Q: The target is a SnoaL-like domain-containing protein from Pseudomonadota.

Target sequence: MTANLEALEQAYRRNGSLYARAMDANEPDLLDGVMTADAVIESPGAVMDGIAAIRACPGMLREMFQSTQHLVHNQTVEQLSDTEARGETYCTASHILPPSGEGQPYSALVWAIRYQDQLRLVDGVWKIAKRALVLDWTETRPVDFSGRQGA

Starting minibinder: SRQEEILKKAKEKMRRFNEIFRSPDGKFDVDEFVEENKDEVKAKLDELEKGGVDLETSVRNIWVLLFQLETEYFLR

Folding the sequences together gives this model.
Amino acid sequence: MTANLEALEQAYRRNGSLYARAMDANEPDLLDGVMTADAVIESPGAVMDGIAAIRACPGMLREMFQSTQHLVHNQTVEQLSDTEARGETYCTASHILPPSGEGQPYSALVWAIRYQDQLRLVDGVWKIAKRALVLDWTETRPVDFSGRQGA
Amino acid sequence: SRQEEILKKAKEKMRRFNEIFRSPDGKFDVDEFVEENKDEVKAKLDELEKGGVDLETSVRNIWVLLFQLETEYFLR
Repeated sequence: MTANLEALEQAYRRNGSLYARAMDANEPDLLDGVMTADAVIESPGAVMDGIAAIRACPGMLREMFQSTQHLVHNQTVEQLSDTEARGETYCTASHILPPSGEGQPYSALVWAIRYQDQLRLVDGVWKIAKRALVLDWTETRPVDFSGRQGA
Repeated sequence: SRQEEILKKAKEKMRRFNEIFRSPDGKFDVDEFVEENKDEVKAKLDELEKGGVDLETSVRNIWVLLFQLETEYFLR
């Protein structure tokens, strides 16, 4: 169990980084190695039920926002059985909003997030089977968007 | 009108969003939600018009507004 915990922690960290990359770079294929086929992501305004819905999320974010950054912070994870684990990930998700007028700045909608995760071991790979997004606070602030993406 | 076109397209984006990512209660009606928030939606439409914002960007702005309002609604 102890040796398995270190490997689990490393797998959960890698999982979190790949999730963030999939979302921010619009690389939905990465999510197949991160989420189970039947995975559910619950957020305040949406439920993504199954890998097909989850894979649609990066493209949807690209349509809604000029750019996003999911910064994956501290994590904790514990193994519950040979094939089940529970984790928590702190995340700051910034979403660049389009300007609302000529001469107006870009703005960032920033979500302070905790992901509360249930993981399952699938064919030797730890994957997220359920991710609950707890939105602790939001802020919106003006930003200079000198490193523009898209368009 | 241009504002009506912007709102129509933003509603369609939000409906497609809800077809892919179901609402938490499964009963979200975009038309009813816009009516319940009509003052804030109108204020944003007016702001975009005064700012000379193009159609595509205006649609995105209204869509993001609806998404933010939905998030706030379900947090309560």

A: Every structure and binding outcome here is a computational prediction, not a measurement.

Q: The first trial makes K13Y, R16W and R60L in the binder. K13 and R16 form salt bridges with target E63, while R60 hydrogen-bonds to its backbone and rests on target M64 and P98. Does binding rise?

A: No, predicted binding stays flat, so the starting sequence remains the working design. Those polar links disappear, but W16 lies against target M60 and L60 keeps target P98. Hydrophobic contact may offset the lost charge pairs.

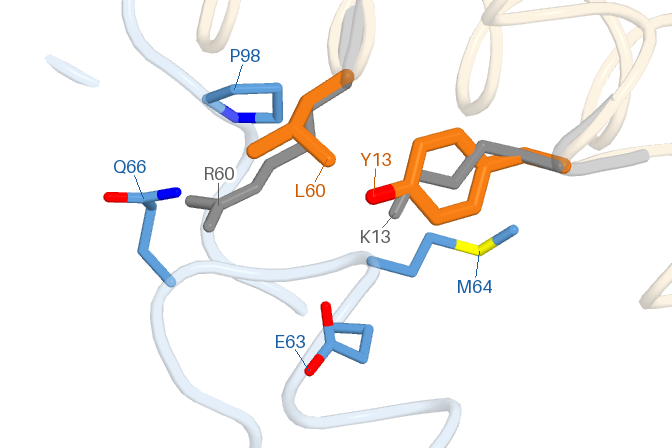
Binder R60L and K13Y near target E63, M64, Q66 and P98, with old side chains gray, new ones orange and target residues blue. Throughout, dashed lines are the polar contacts of just the one model drawn; the text goes by what most predictions agree on, which may be fewer bonds.

Q: Binder K44 grazes target S100, and binder Q68 sits against target L109. After K44D and Q68H, does the binder bind more or less avidly?

A: Far less avidly, the predictions suggest, and the pair is dropped. The variant has no reliable docked position, so its contacts cannot tell us which substitution is responsible.

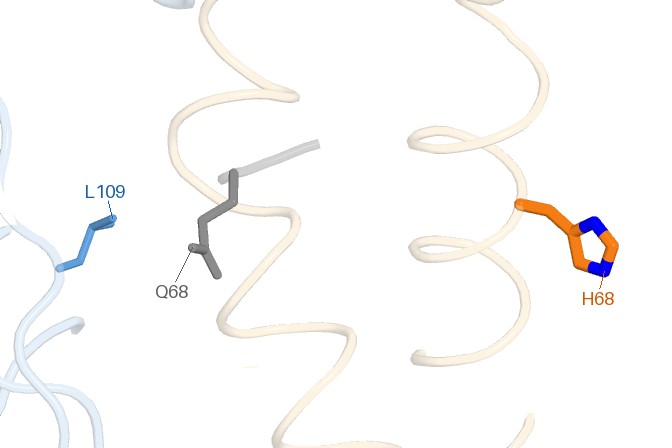
Binder Q68H beside target L109, with the variant laid onto the working design's pose.

Q: Binder L48 touches target S100, and binder V64 nestles against target M64, F65 and L97. How would L48M with V64L change engagement?

A: It greatly weakens predicted engagement, and neither is kept. Binder M48 only brushes target S100, which loses its hydrogen bond from binder E47. Binder L64 trades target L97 for P98. Leucine may fit less well there, though either substitution could be at fault.

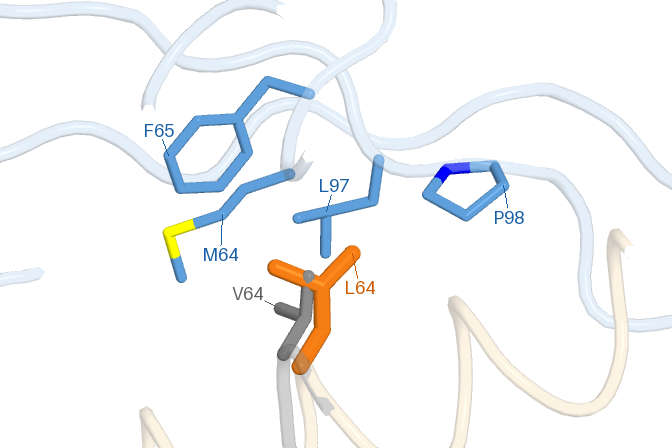
Binder V64L among target M64, F65, L97 and P98.

Q: Binder V53 leans on target S100, and binder T71 on target P44 and W111. Is the V53A, T71V variant's binding stronger or weaker?

A: Stronger, as modelled, and this becomes the working design. Binder A53 hardly reaches target S100, while V71 keeps both of threonine's partners. Swapping a hydroxyl for a methyl plausibly suits those proline and tryptophan rings, although the two substitutions share the credit.

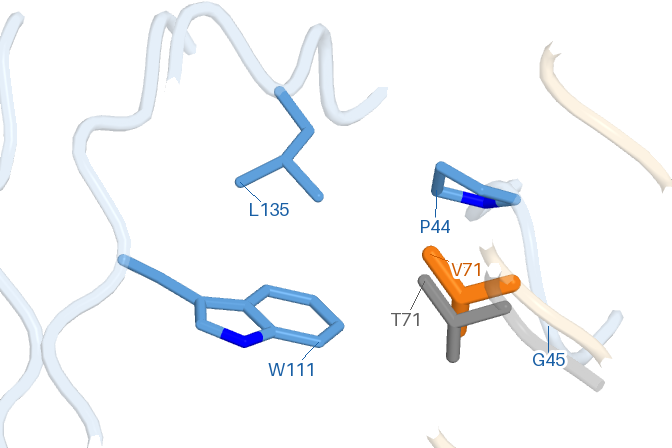
Binder T71V near target P44, G45, W111 and L135.

Q: Next come R22Y, S23G and Q68M. Binder R22 has a backbone hydrogen bond with target V47 and a salt bridge with target D49. Binder S23 skims that valine, and Q68 meets target L109. Does binding rise?

A: No, it is predicted to fall, so all are discarded. Binder M68 adds contact with target W111, but Y22 loses both of arginine's links and G23 has no lasting partner. The loop probably loses its anchor, and glycine may loosen it further.

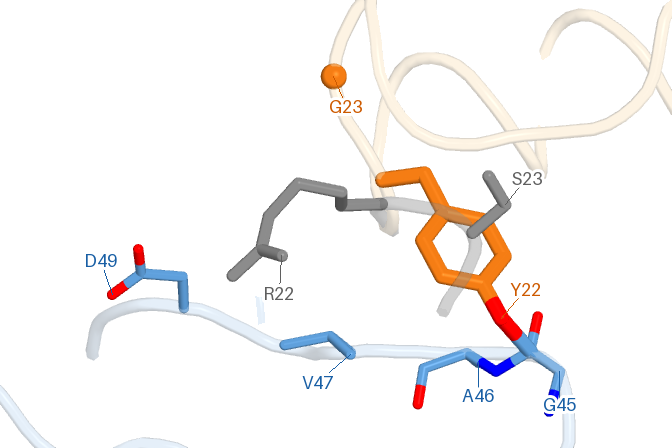
Binder R22Y and S23G alongside target G45, A46, V47 and D49.

Q: Binder E47 lightly touches target S100, R60 spans target E63, M64, L97 and P98, and F67 covers target G45, M64 and W111. After E47T, R60Y and F67L, is binding more or less avid?

A: Much less avid in the model, so the working design stands. Binder T47 loses contact, Y60 lacks the hydrogen bond to target E63, and L67 retains only target M64. Losing aromatic cover over target W111 is one plausible cost among several.

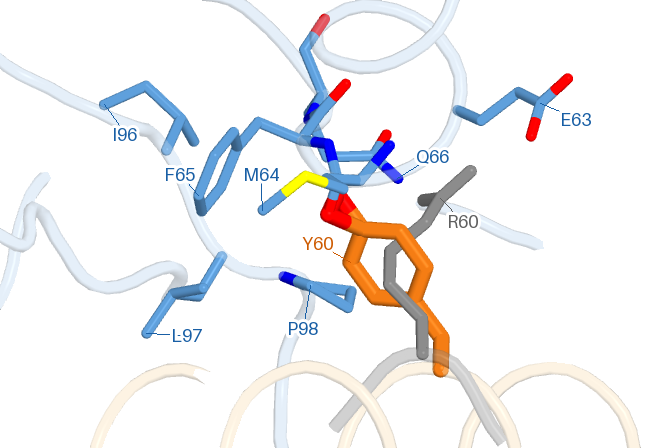
Binder R60Y near target E63, M64, L97 and P98.

Q: Binder R16 pairs with target E63, and binder P24 rests on target G45. How would R16N with P24H change engagement?

A: It weakens computed engagement, and both are set aside. Binder N16 gives up the salt bridge. Binder H24 hydrogen-bonds to the backbone of target G45, but binder R22 loses its backbone bond to target V47. Removing proline may reshape the loop unfavorably.

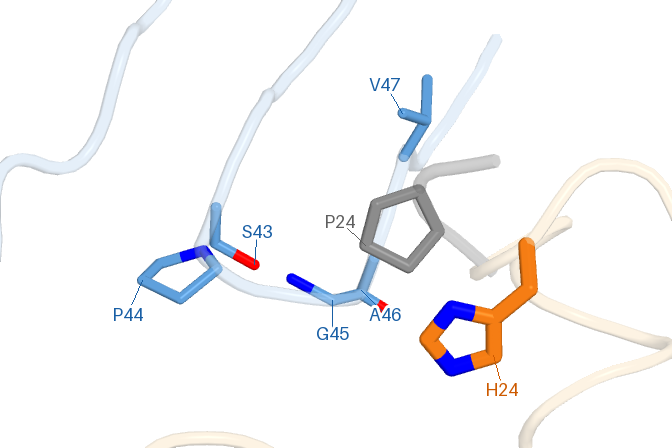
Binder P24H beside the target stretch from S43 to V47.

Q: Binder L48 contacts target S100, while binder F74 grazes target P44 and L75 lies against it. With L48V, F74Y and L75N, is binding stronger or weaker?

A: Stronger, by prediction, and all three enter the working design. Binder V48 still meets target S100, and Y74 settles onto target P44. Binder N75 touches target P44 and L135, hydrogen-bonding to the latter's backbone. Together, these last substitutions may secure the end of the binder's third helix.

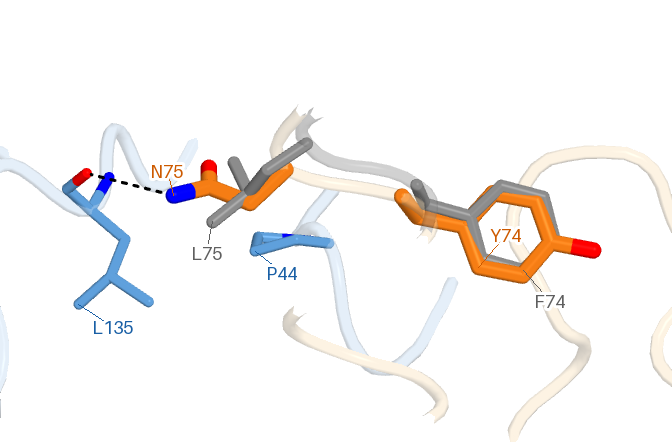
Binder L75N and F74Y beside target P44 and L135.

Q: Binder Q68 still sits against target L109. Does binding rise after Q68I alone?

A: Yes, predicted binding rises, and I68 is carried forward. It keeps the same partner, and a branched hydrocarbon probably suits that leucine better than a polar amide does. Nearby contacts shift too: binder A53 and N61 gain hydrogen bonds to the backbone of target S100 and P99, respectively, while binder E47 and G51 lose theirs to that loop.

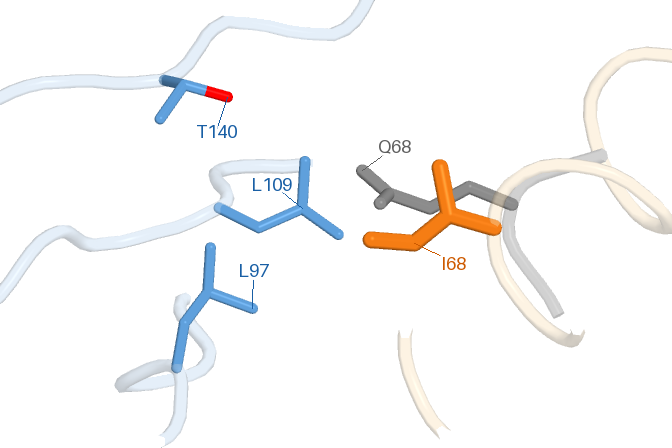
Binder Q68I near target L97, L109 and T140.

Q: Binder K13 and V48 now only skim target E63 and S100, respectively. After K13Y and V48L, is binding more or less avid?

A: Apparently neither; modelled binding looks unchanged, and the working design stays. Binder Y13 finds no steady partner. Binder L48 presses on target S100, but that serine's backbone bond with binder A53 disappears, perhaps an even trade.

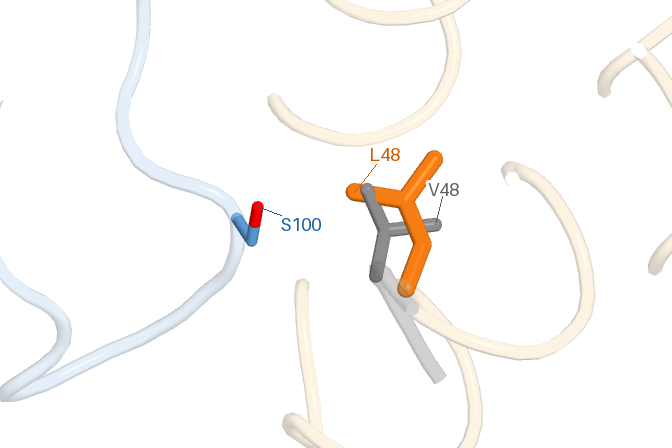
Binder V48L beside target S100.

Q: Binder R60 hydrogen-bonds to target Q66 and the E63 backbone, and touches target M64 and P98. Binder V64 contacts target M64, F65 and P98. How would R60S with V64N change engagement?

A: It leaves predicted engagement essentially unchanged and is not adopted. Binder S60 loses nearly all its contact, but N64 hydrogen-bonds to the backbone of target M64 and touches target L97. That bond, with those regained by binder E47 and G51, may compensate.

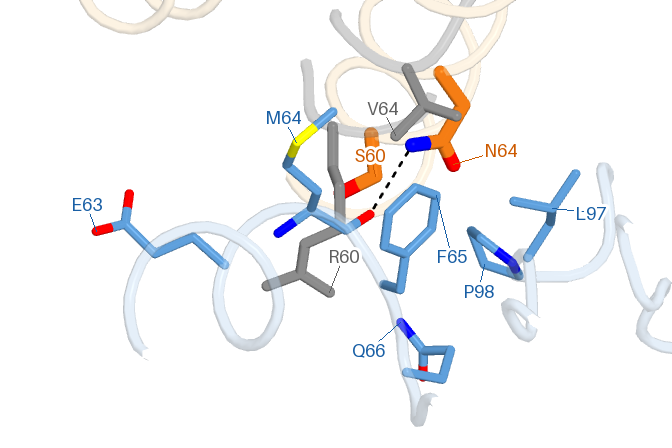
Binder V64N and R60S near target E63, M64, F65, Q66, L97 and P98.

Q: Binder R60 and V64 start from those same contacts, with V48 just brushing target S100. With V48A, R60H and V64A, is binding stronger or weaker?

A: Far weaker, as computed, so none is retained. Binder A48 remains marginal. Binder H60 keeps the bond to target E63 but loses target Q66 and P98, and A64 scarcely reaches target M64 and L97. Shortening both neighbors probably leaves this patch underfilled.

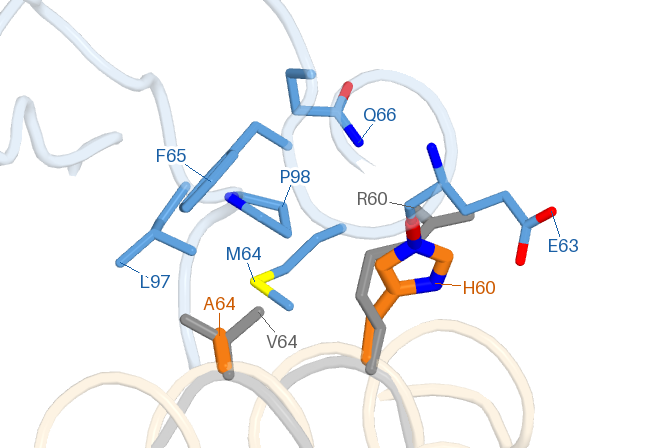
Binder R60H and V64A near target E63, M64, F65, Q66, L97 and P98.

Q: Does binding rise after V64A alone, where the binder's valine meets target M64, F65 and P98?

A: No, it falls in the model, and valine stays. Binder A64 touches target M64 and L97 but misses F65 and P98, and binder N61 loses hold of the target loop. Alanine seems to offer neither valine's bulk nor asparagine's hydrogen bond. The drop is smaller than in the previous trial, suggesting that V48A, R60H or both add to the damage there.

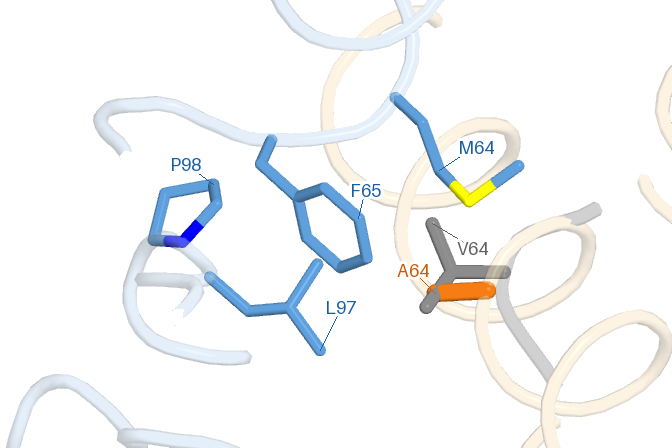
Binder V64A among target M64, F65, L97 and P98.

Q: Binder E70 lies against target G45. After E70D, is binding more or less avid?

A: Neither, it seems; predicted binding holds level, and E70 remains. The shorter aspartate only grazes target G45, which binder Y74 now contacts. The glutamate's contact is probably minor or easily replaced.

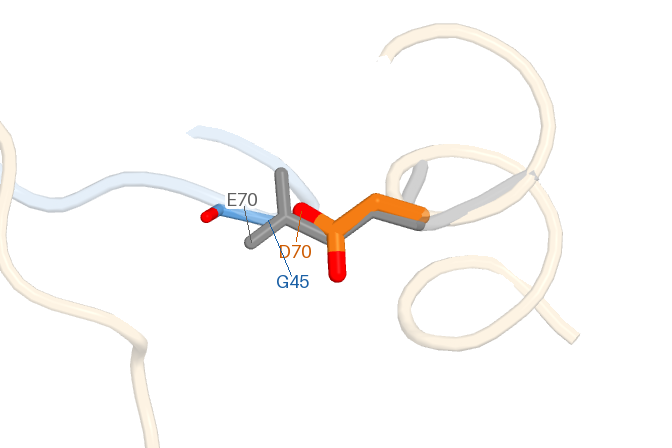
Binder E70D beside target G45.

Q: Binder N61 touches target P98 and hydrogen-bonds to the P99 backbone, while binder N75 contacts target P44 and L135. How would N61M with N75K change engagement?

A: It weakens modelled engagement, so both asparagines stay. Binder M61 spreads across target P98, P99 and S100 without the hydrogen bond, and K75 keeps only target L135. Broader contact may not replace a well-placed amide, though the two effects cannot be separated.

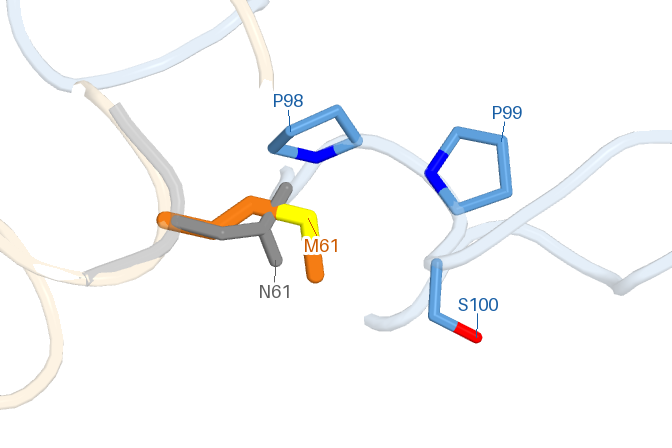
Binder N61M along target P98, P99 and S100.

Q: Binder F21 contacts target M48, A56, C57 and M60; binder W63 covers target M60, E63 and M64; and binder F67 meets target M64, F65 and W111. With F21V, W63V and F67W, is binding stronger or weaker?

A: Neither; it is predicted to be about equal, and the working design holds. Binder V21 touches target A46 and M48, V63 keeps only target M64, and W67 retains phenylalanine's partners. New contacts from binder I20 to target M60, and binder K13 and F17 to target E63, may make up for the smaller side chains.

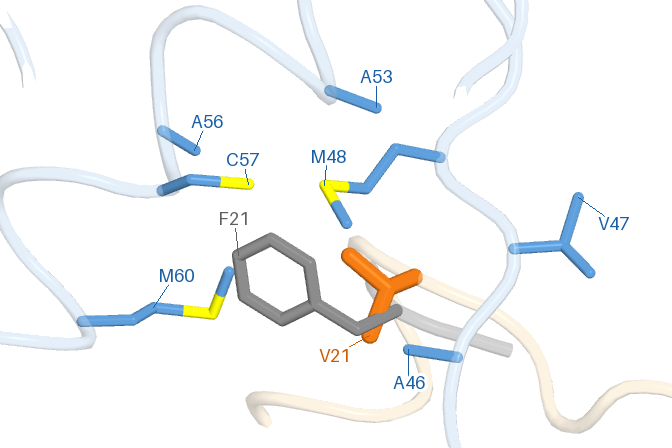
Binder F21V near target A46, M48, A56, C57 and M60.

Q: Binder A53 shares a backbone hydrogen bond with target S100, and binder N75 touches target P44 and L135. Does binding rise after A53V and N75L?

A: No, computed binding stays flat, and neither is adopted. Binder V53 exchanges the bond for contact with target S100 and G101, while L75 keeps only target P44. Both restore starting residues without a clear cost, so A53 and N75 may not drive the earlier gains.

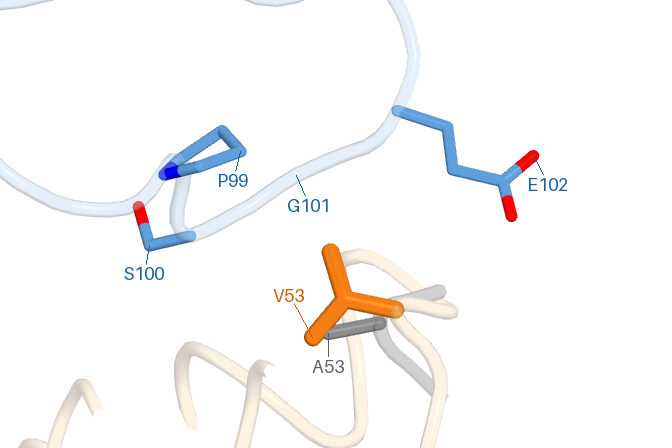
Binder A53V beside target P99, S100, G101 and E102.

Q: Which design is best overall?

A: The working design established by Q68I, which also carries L48V, V53A, T71V, F74Y and L75N. It is predicted to bind far better than the start, with a confidently modelled interface.

Final sequence: SRQEEILKKAKEKMRRFNEIFRSPDGKFDVDEFVEENKDEVKAKLDEVEKGGADLETSVRNIWVLLFILEVEYYNR

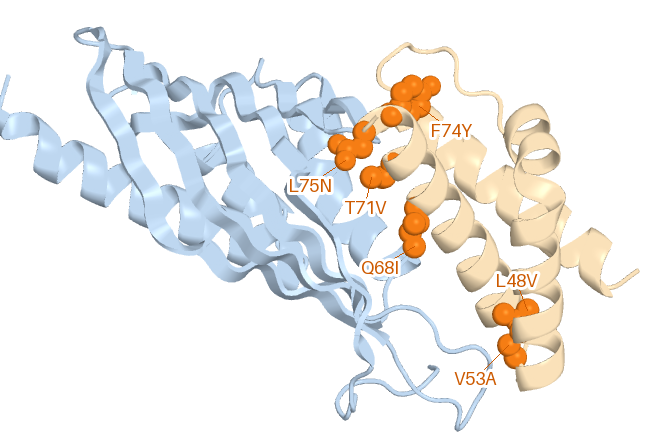
The whole final complex, with the target pale blue, the binder pale orange and side chains that differ from the start as orange spheres.

Q: What does this target want from a binder?

A: The predictions favor a largely hydrophobic face on the binder's third helix. Isoleucine at binder position 68, against target L109, is the one gain isolated to a single substitution. Valine at 64 suits target M64 and F65, an aromatic at 67 and valine at 71 cover target W111, and tyrosine at 74 rests on target P44. Binder F17, F21 and W63 cover the area around target M60, though the last two can shrink when accompanied by F67W.

Around that face, the predictions favor keeping binder R22 for target V47 and D49, P24 in the same loop, and N61 for the target P99 backbone. Binder positions 13, 53 and 70 appear more forgiving.

Avoid alanine at binder position 64, which lowers predicted binding by itself. Leucine at 64 or 67, tyrosine or histidine at 60, and histidine at 68 also warrant caution, although their large predicted losses all come in combination with other substitutions.